# An antibody Fv against Apatococcus ATG12

The site on Apatococcus ATG12, a ubiquitin-like protein, posed a mixed chemical problem. A binder had to accommodate a proline-rich tail, a strand alternating valines with basic residues, and a polar helix carrying both charges. Every structure and binding effect here was computed, and none was measured.

Target: MAAPPVEKVTLRLKSVAGAPQVAQERVKVTPQQKFSEVSQYVRGKCQGKPVLLFLNAAFSPSPEETVGALHKAYKDSQGELVVQYAFVQAWG

Starting Fv: VH: QVQLQQSGAEVKKPGESLKISCKGSGYSFAFLLIGWVRQMPGKGLEWMGIITADDDYTRYSPSFQGQVTISADKSISTAYMQWSSLKASDTAMYYCARIGVQVAETKPGLLVFTVDIWGQGTMVTVSS VL: DIQMTQSPSTLSASVGDRVTITCRASQSIYNAVAWYQQKPGKAPKLLIYQASTLQSGVPSRFSGSESGTEFTLTISSLQPDDFATYYCQQTISSDLTFGQGTKLEIK

Predicted complex (target, then binder):
């Protein structure tokens, strides 16, 4: 019999303030992943420029929060976790 | 040409401290996940932990929690591994690795974590 | 947690042989598997990612496939440069779980 599939949650990645748009706005990730680990996808697309990632236009999660906990707490009406990102000029 | 350059081989005695380094060059360091992998003589690859310098975020494999300290200095694109008191059982090759976070080409886009760049390794020998 | 069971642990073969190395995941992980080659005293090198996609610069004699939770690395015609140890890795999570490795030796 086939092994059970790994659980996943859906993120929706939204660029703001001129940051580059990622090619796939919606991505799936296992809920055990930490926010900082998933954030490196976005950071890699921004190649060497600092980015700020946040929820609800104002909240930056701790790097060690799991995506599953954030999804449970902050998912939208379509069941997705919306993560916004923007360039951080002079923010160090 | 993208590279991770590790510090040179070390020969130490039990009880001594050690800090080894892993410097990124030839590519915008991009502040991706940097992992550390141990390979004991004649054995396989063991994941030890990961770090992102940009977030000051570090996570350890349960087998290595409390055994080593992983740190980074993003201003010089360098990650570190540090022992406060070496043991003979720490004798091994230590690799640093860049973990690329990519979207796999599946019907739903799936984030995957692939080691795409390896450092050359630092051999650490701990003997009485 | 996801475990990768790799077989065989040692494989003896001759130049020109077709060889197959297998890795089985403890859960369905889609195509989230990478394969690495490691020669003695050298760092591992990425060969294949996403189960079947060759990394740039890897010879076309290397191929990967999947069937359910079983993943296969194949070398269609073994060359002298291919005698090395091979590792699979699950890539669906950042808990970088490797298989135990397969040492490919000259017969």
């Amino acid at each position: 019999m086939a092994a059970p599939p790994v659980e996943k949650v859906t993120l929706r990645l939204k660029s703001v303030a001129g940051a580059p748009q990622v090619a796939q706005e919606r991505v799936k990730v296992t809920p055990q992943q930490k926010f900082s680990e998933v954030s490196q996808y976005v950071r890699g697309k921004c190649q060497g420029k600092p980015v700020l990632l946040f929820l609800n236009a104002a909240f930056s999660p701790s790097p060690e929060e799991t995506v599953g906990a954030l999804h449970k707490a902050y998912k939208d009406s379509q069941g997705e976790l919306v993560v916004q990102y923007a360039f951080v000029q002079a923010w160090g | 040409q993208v590279q991770l350059q590790q510090s040179g081989a070390e020969v130490k005695k039990p009880g001594e401290s050690l800090k080894i380094s892993c410097k990124g060059s030839g590519y915008s360091f991009a502040f991706l996940l940097i992992g550390w992998v141990r390979q004991m003589p004649g054995k396989g690859l063991e994941w030890m932990g990961i770090i992102t310098a940009d977030d000051d975020y570090t996570r350890y494999s349960p087998s290595f929690q409390g055994q080593v300290t992983i740190s980074a200095d993003k201003s010089i694109s360098t990650a570190y591994m540090q022992w406060s008191s070496l043991k003979a059982s720490d004798t091994a090759m230590y690799y640093c690795a860049r973990i690329g976070v990519q979207v796999a080409e599946t019907k739903p886009g799936l984030l995957v974590f692939t080691v795409d760049i390896w450092g050359q390794g630092t051999m650490v020998t701990v003997s009485s | 947690d996801i475990q990768m069971t790799q077989s065989p642990s040692t494989l003896s073969a001759s130049v020109g042989d077709r060889v197959t190395i297998t890795c089985r995941a403890s859960q369905s992980i889609y195509n989230a598997v990478a394969w690495y080659q490691q020669k003695p005293g050298k760092a591992p090198k990425l060969l294949i990612y996403q189960a079947s996609t060759l990394q740039s610069g890897v010879p076309s004699r290397f191929s990967g496939s999947e069937s359910g939770t079983e993943f296969t690395l194949t070398i269609s015609s073994l060359q002298p440069d291919d005698f090395a140890t091979y590792y699979c890795q699950q890539t669906i999570s950042s808990d970088l779980t490797f298989g135990q490795g397969t040492k490919l030796e000259i017969k």

Numbering runs sequentially along each chain. Antibody residues are marked HC (heavy chain) or LC (light chain), and unmarked residues belong to the target. Each round was compared with the baseline, the best design up to that point.

## The helix face and the N-terminal tail

In round 1, HC p.Tyr57Arg / LC p.Ser93Trp was, in short, predicted to be far worse. HC Tyr57 had lain against Lys34, Ser36, Pro63 and Glu64 and hydrogen-bonded to Glu37, while LC Ser93 only grazed Thr30 and Gln33. The variant could not be placed reliably, so neither change could be singled out.

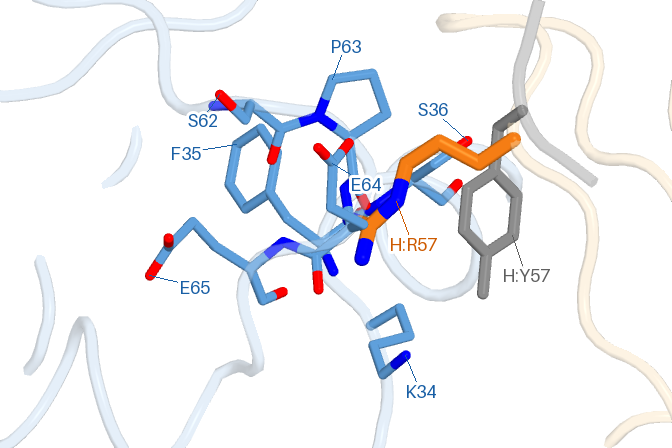
HC p.Tyr57Arg overlaid on the earlier pose near Lys34, Ser36, Pro63 and Glu64, with the old side chain gray, the new one orange and target residues blue. In every panel, a dashed line is a polar contact in that particular model; the description keeps to bonds found in a majority of the models.

Round 2, HC p.Leu32Val / HC p.Phe113Leu / LC p.Ser28Met, probably gave a much poorer binder. HC Leu32 had been peripheral, HC Phe113 had covered Gln33 and Glu37, and LC Ser28 had paired its backbone with Pro4 and Val6. No dependable pose emerged to explain the loss.

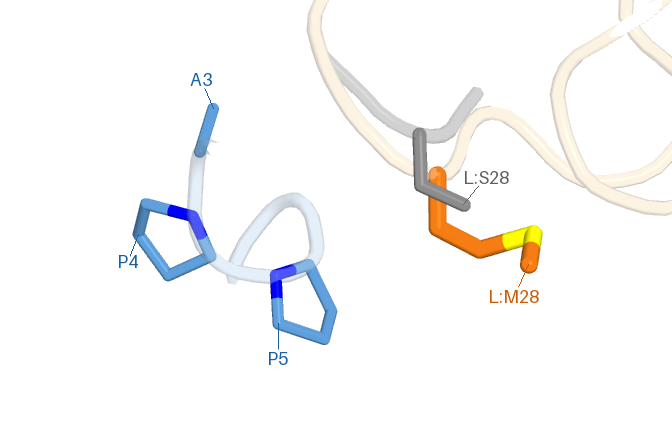
LC p.Ser28Met beside Ala3, Pro4 and Pro5.

In round 3, LC p.Ser28Thr / LC p.Ile29Val sharply reduced predicted affinity. Both changes were conservative, and LC Ile29 had only brushed Val6, yet the pose became uncertain. The old contacts did not account for this.

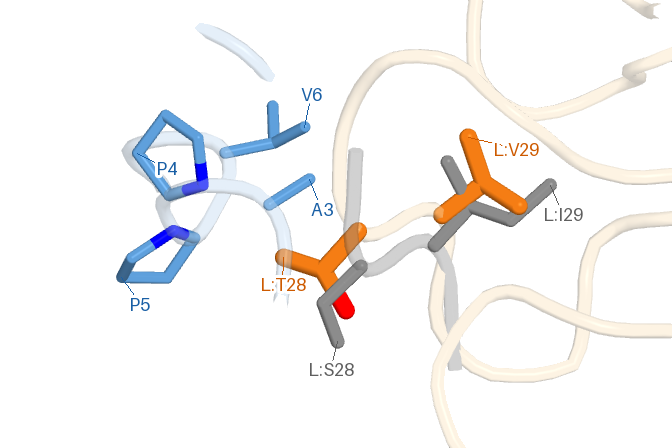
LC p.Ser28Thr / LC p.Ile29Val alongside the tail from Ala3 to Val6.

The round 4 variant, LC p.Ser93Asp / LC p.Ser94Tyr, was modelled as binding far less tightly, with no settled pose. LC Ser94 had hydrogen-bonded to Gln33 and Glu37. A tyrosine may have been too long for that role, and the aspartate may have repelled Glu37.

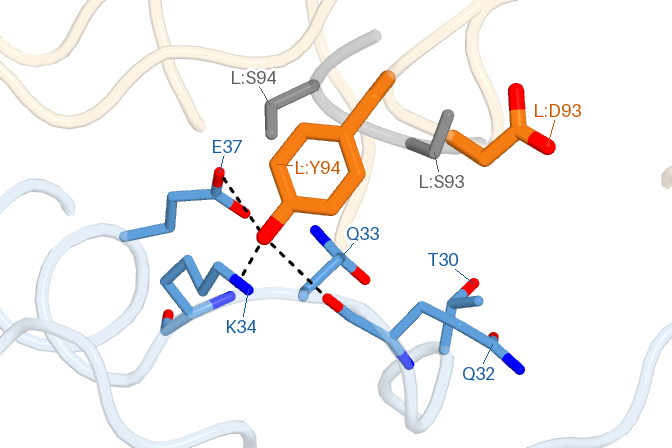
LC p.Ser93Asp / LC p.Ser94Tyr near Thr30, Gln33 and Glu37.

## Around Val6, Lys8 and Ser36

My summary of the prediction for round 5, HC p.Ser28Tyr / LC p.Ile29Ala / LC p.Ile92Leu, would be much worse. HC Ser28 had hydrogen-bonded to the Gly48 backbone, and LC Ile92 had rested on Val6 and Thr30. Either contact could have suffered, but there was no trustworthy pose to inspect.

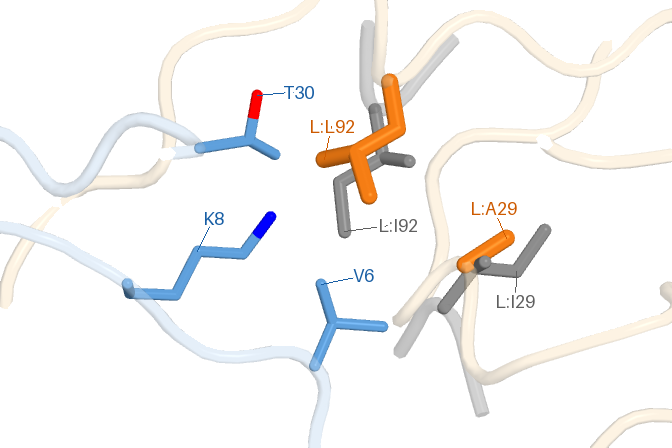
LC p.Ile29Ala / LC p.Ile92Leu with Val6, Lys8 and Thr30.

Round 6, HC p.Tyr57Val / HC p.Val101Ile / LC p.Tyr30Asp, gave a better predicted binder and became the baseline. HC Val57 gave up Glu37 but kept the tyrosine's other partners, so the ring appeared dispensable. HC Ile101 stayed on Tyr41 and let go of Gln40. LC Asp30 replaced a hydrogen bond and packing against Lys8 with a salt bridge. That charge pairing was a plausible source of the gain, although it was never tested alone.

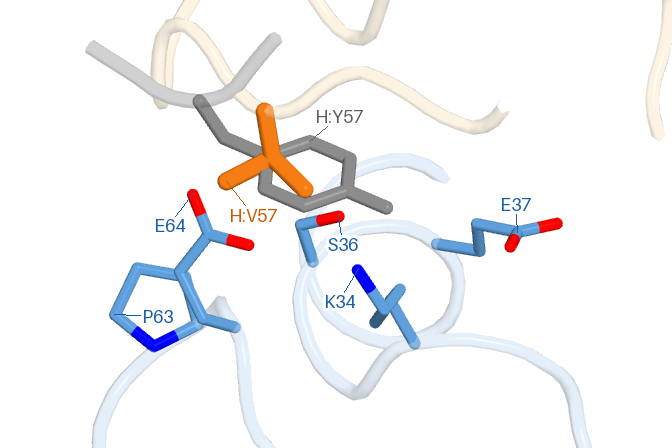
HC p.Tyr57Val among Lys34, Ser36, Glu37, Pro63 and Glu64.

In round 7, HC p.Phe113Gly / LC p.Ile92Thr lowered computed affinity. Glycine left Gln33 uncovered, and LC Thr92 traded packing on Val6 for a backbone hydrogen bond to Thr30. The pose shifted, suggesting that the lost nonpolar surface had helped seat the antibody.

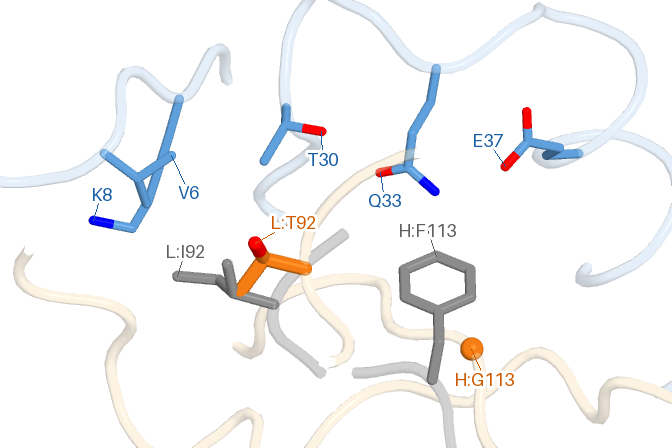
HC p.Phe113Gly / LC p.Ile92Thr with Val6, Thr30, Gln33 and Glu37.

The round 8 complex, with HC p.Thr52Asp / HC p.Val103Pro, was predicted to be less tight than the baseline. HC Asp52 gained a salt bridge to Arg43 but lost the threonine's hydrogen bond to Ser36 and its packing on Glu37 and Gln40. HC Pro103 left Gln24 and scarcely reached Tyr41. The new charge pair apparently could not repay those losses.

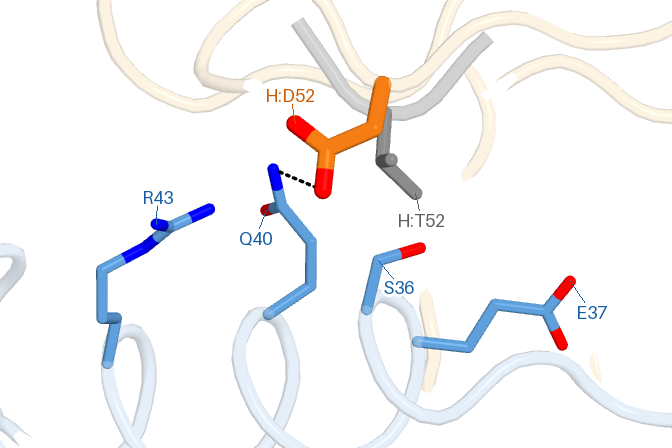
HC p.Thr52Asp near Ser36, Glu37, Gln40 and Arg43.

For round 9, HC p.Phe113Met / LC p.Ser28Tyr, the computed verdict was better, and both changes were carried forward. LC Tyr28 retained the backbone bonds to Pro4 and Val6 and the packing on Pro5, while HC Met113 only skimmed Gln33 and Glu37. HC Leu33 gained contact with Gln40, and HC Ile101 with Glu37. Aromatic rings often sit well on prolines, which might have distinguished tyrosine from the earlier methionine and threonine, but the accompanying changes differed too.

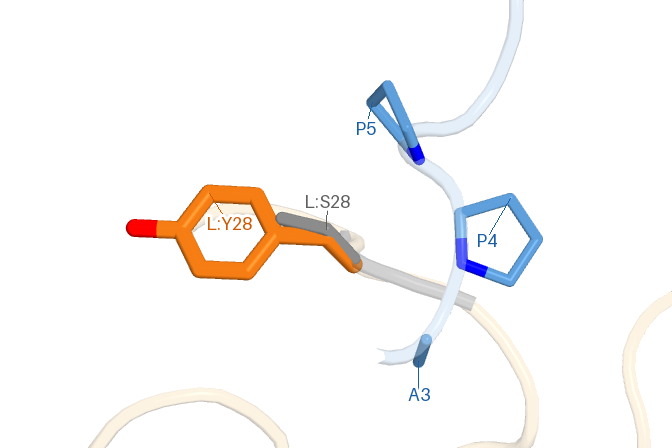
LC p.Ser28Tyr beside Ala3, Pro4 and Pro5.

## The strand edge and its surroundings

Round 10, HC p.Leu110Asp / HC p.Leu111Tyr, probably made a far weaker binder and yielded no reliable pose. HC Leu110 had leaned on Lys8. HC Leu111 had nestled among Val27, Val29 and Tyr41 while pairing its backbone with Lys28, and a tyrosine may have overfilled that hydrophobic patch.

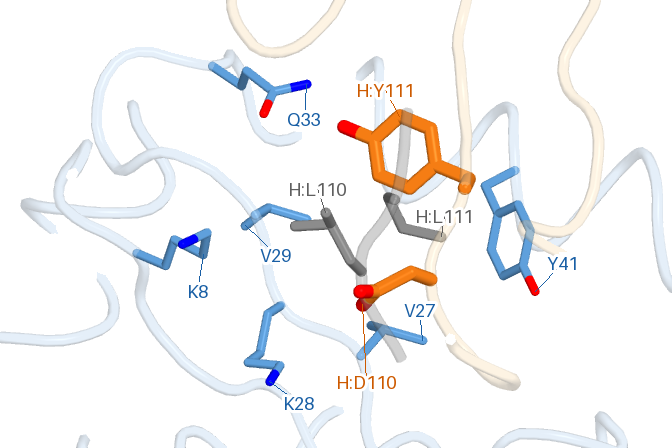
HC p.Leu110Asp / HC p.Leu111Tyr overlaid on the earlier pose, with Lys8, Val27, Val29 and Tyr41.

In round 11, HC p.Arg59Tyr / HC p.Gly109Asp greatly reduced modelled affinity and left the pose unresolved. HC Arg59 had hydrogen-bonded to the Gln32 backbone, and HC Gly109 had paired with the Lys28 backbone. Glycine permits backbone angles that other residues resist, so replacing it may have distorted this pairing.

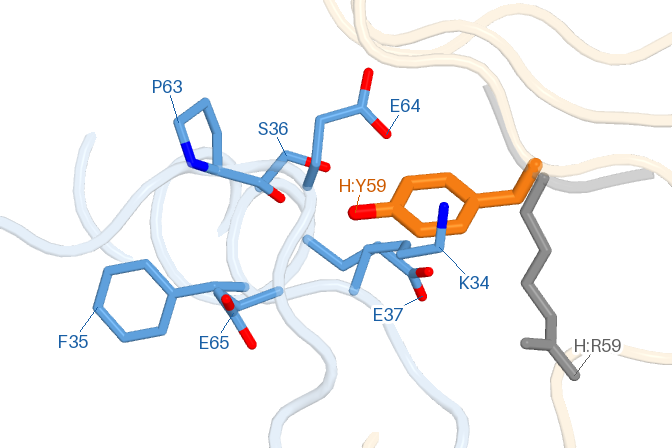
HC p.Arg59Tyr overlaid on the earlier pose near Lys34, Ser36, Glu37 and Glu64.

The round 12 variant, HC p.Thr52Ser / HC p.Asp54Trp / HC p.Leu111Gly, was expected to bind much less tightly. It altered the residue bonded to Ser36, removed a carboxylate paired with Arg43, and stripped the leucine from the hydrophobic patch. Without a credible pose, I could not apportion the damage.

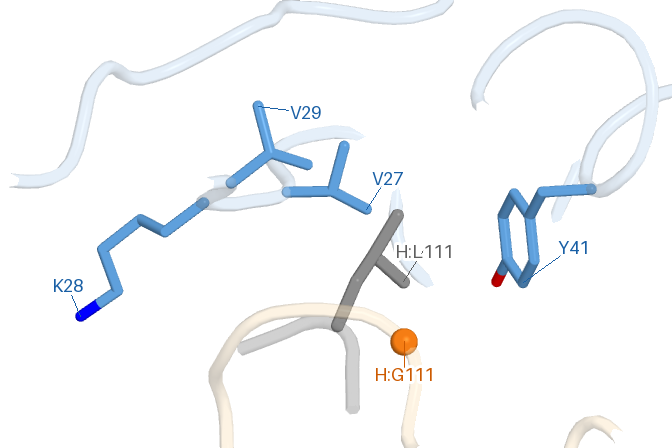
HC p.Leu111Gly overlaid on the earlier pose, with Val27, Lys28, Val29 and Tyr41.

In a word, the prediction for round 13, HC p.Phe31Gln / HC p.Leu110Gln, was neutral, and the baseline stood. HC Gln31 lost the phenylalanine's packing on Gly48 and its backbone bond to Gln40. HC Gln110 lay along Lys8 and Lys28, hydrogen-bonding to the former and to the latter's backbone. Gains and losses may have cancelled.

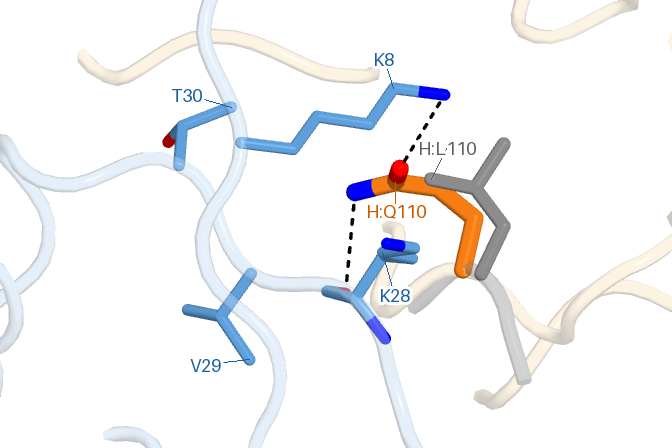
HC p.Leu110Gln with Lys8, Lys28, Val29 and Thr30.

## The Ser36–Gln40 face and the tail

Round 14, HC p.Leu33Val / LC p.Ile29Thr, probably gave a better binder, and it became the baseline. The direct contacts hardly changed: HC Val33 still met Gln40, and LC Thr29 still brushed Val6. Nearby, HC Asp55 recovered a hydrogen bond to Ser36 and HC Thr52 settled against Gln40, although HC Phe31 lost its bond there. I suspected an indirect adjustment of the loops.

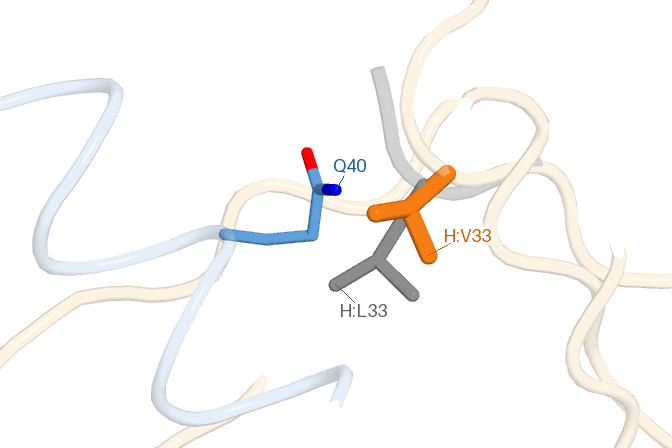
HC p.Leu33Val beside Gln40.

In round 15, HC p.Asp55Ser / LC p.Gln27Tyr cut predicted affinity severely. HC Ser55 still touched Pro63, but both it and HC Thr52 lacked the earlier hydrogen bonds to Ser36. LC Tyr27 kept Pro4 and lost Val6, as did LC Ile2 in the case of Val6. Two separate anchors seemed to have loosened together.

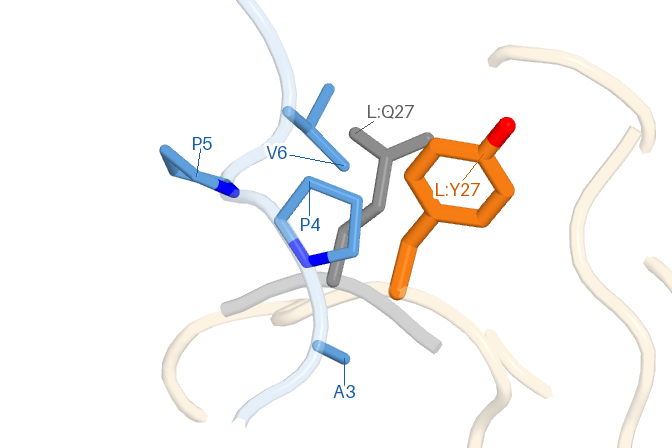
LC p.Gln27Tyr alongside the tail from Ala3 to Val6.

The round 16 complex, with HC p.Thr52Tyr / HC p.Thr58Ile / LC p.Ser93Lys, was computed to be far less tight. HC Tyr52 abandoned Ser36 and Gln40 for Glu37, HC Ile58 lost the backbone bond to Lys34, and LC Lys93 made only glancing contacts. Farther away, HC Gly109 lost its pairing with Arg26, and LC Asp30 its salt bridge to Lys28. The added bulk may have displaced the interface.

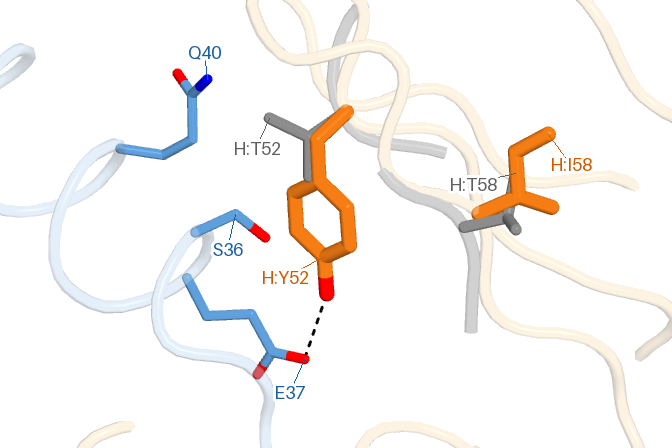
HC p.Thr52Tyr / HC p.Thr58Ile near Ser36, Glu37 and Gln40.

## What the site favored

The best design came from round 14 and combined HC p.Leu33Val / HC p.Tyr57Val / HC p.Val101Ile / HC p.Phe113Met with LC p.Ser28Tyr / LC p.Ile29Thr / LC p.Tyr30Asp. It was predicted to bind far better than the starting Fv, with a confidently modelled interface.

Final Fv: VH: QVQLQQSGAEVKKPGESLKISCKGSGYSFAFLVIGWVRQMPGKGLEWMGIITADDDVTRYSPSFQGQVTISADKSISTAYMQWSSLKASDTAMYYCARIGIQVAETKPGLLVMTVDIWGQGTMVTVSS VL: DIQMTQSPSTLSASVGDRVTITCRASQYTDNAVAWYQQKPGKAPKLLIYQASTLQSGVPSRFSGSESGTEFTLTISSLQPDDFATYYCQQTISSDLTFGQGTKLEIK

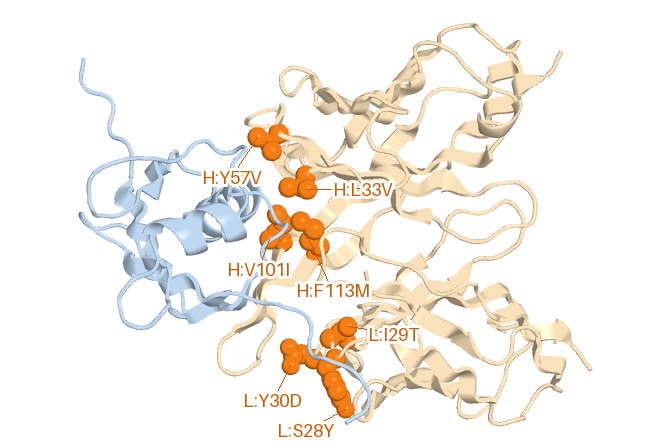
The final complex, with the target pale blue, the binder pale orange and side chains that differ from the start shown as orange spheres.

Because changes always came in groups, preferences at single positions remained inferences. Along the strand, the predictions favored backbone pairing with Arg26 and Lys28 through HC Gly109, and aliphatic side chains at HC 101, 103 and 111 against the Val27–Val29–Tyr41 patch. HC 110 appeared to tolerate either leucine or glutamine.

On the helix side, they favored compact hydrogen-bonding partners for Ser36 (HC Thr52 and HC Asp55), valines at HC 33 and 57, and HC Arg59 and HC Met113 against Glu37. Toward the tail, they favored LC Tyr28 on Pro5, LC Gln27 and LC Ile92 on Val6, and a carboxylate at LC 30 for Lys8 and Lys28.

They argued against enlarging or deleting the HC Leu111 side chain, replacing HC Gly109, crowding LC 93 and 94, and trading the Ser36 hydrogen bonds for new polar contacts elsewhere.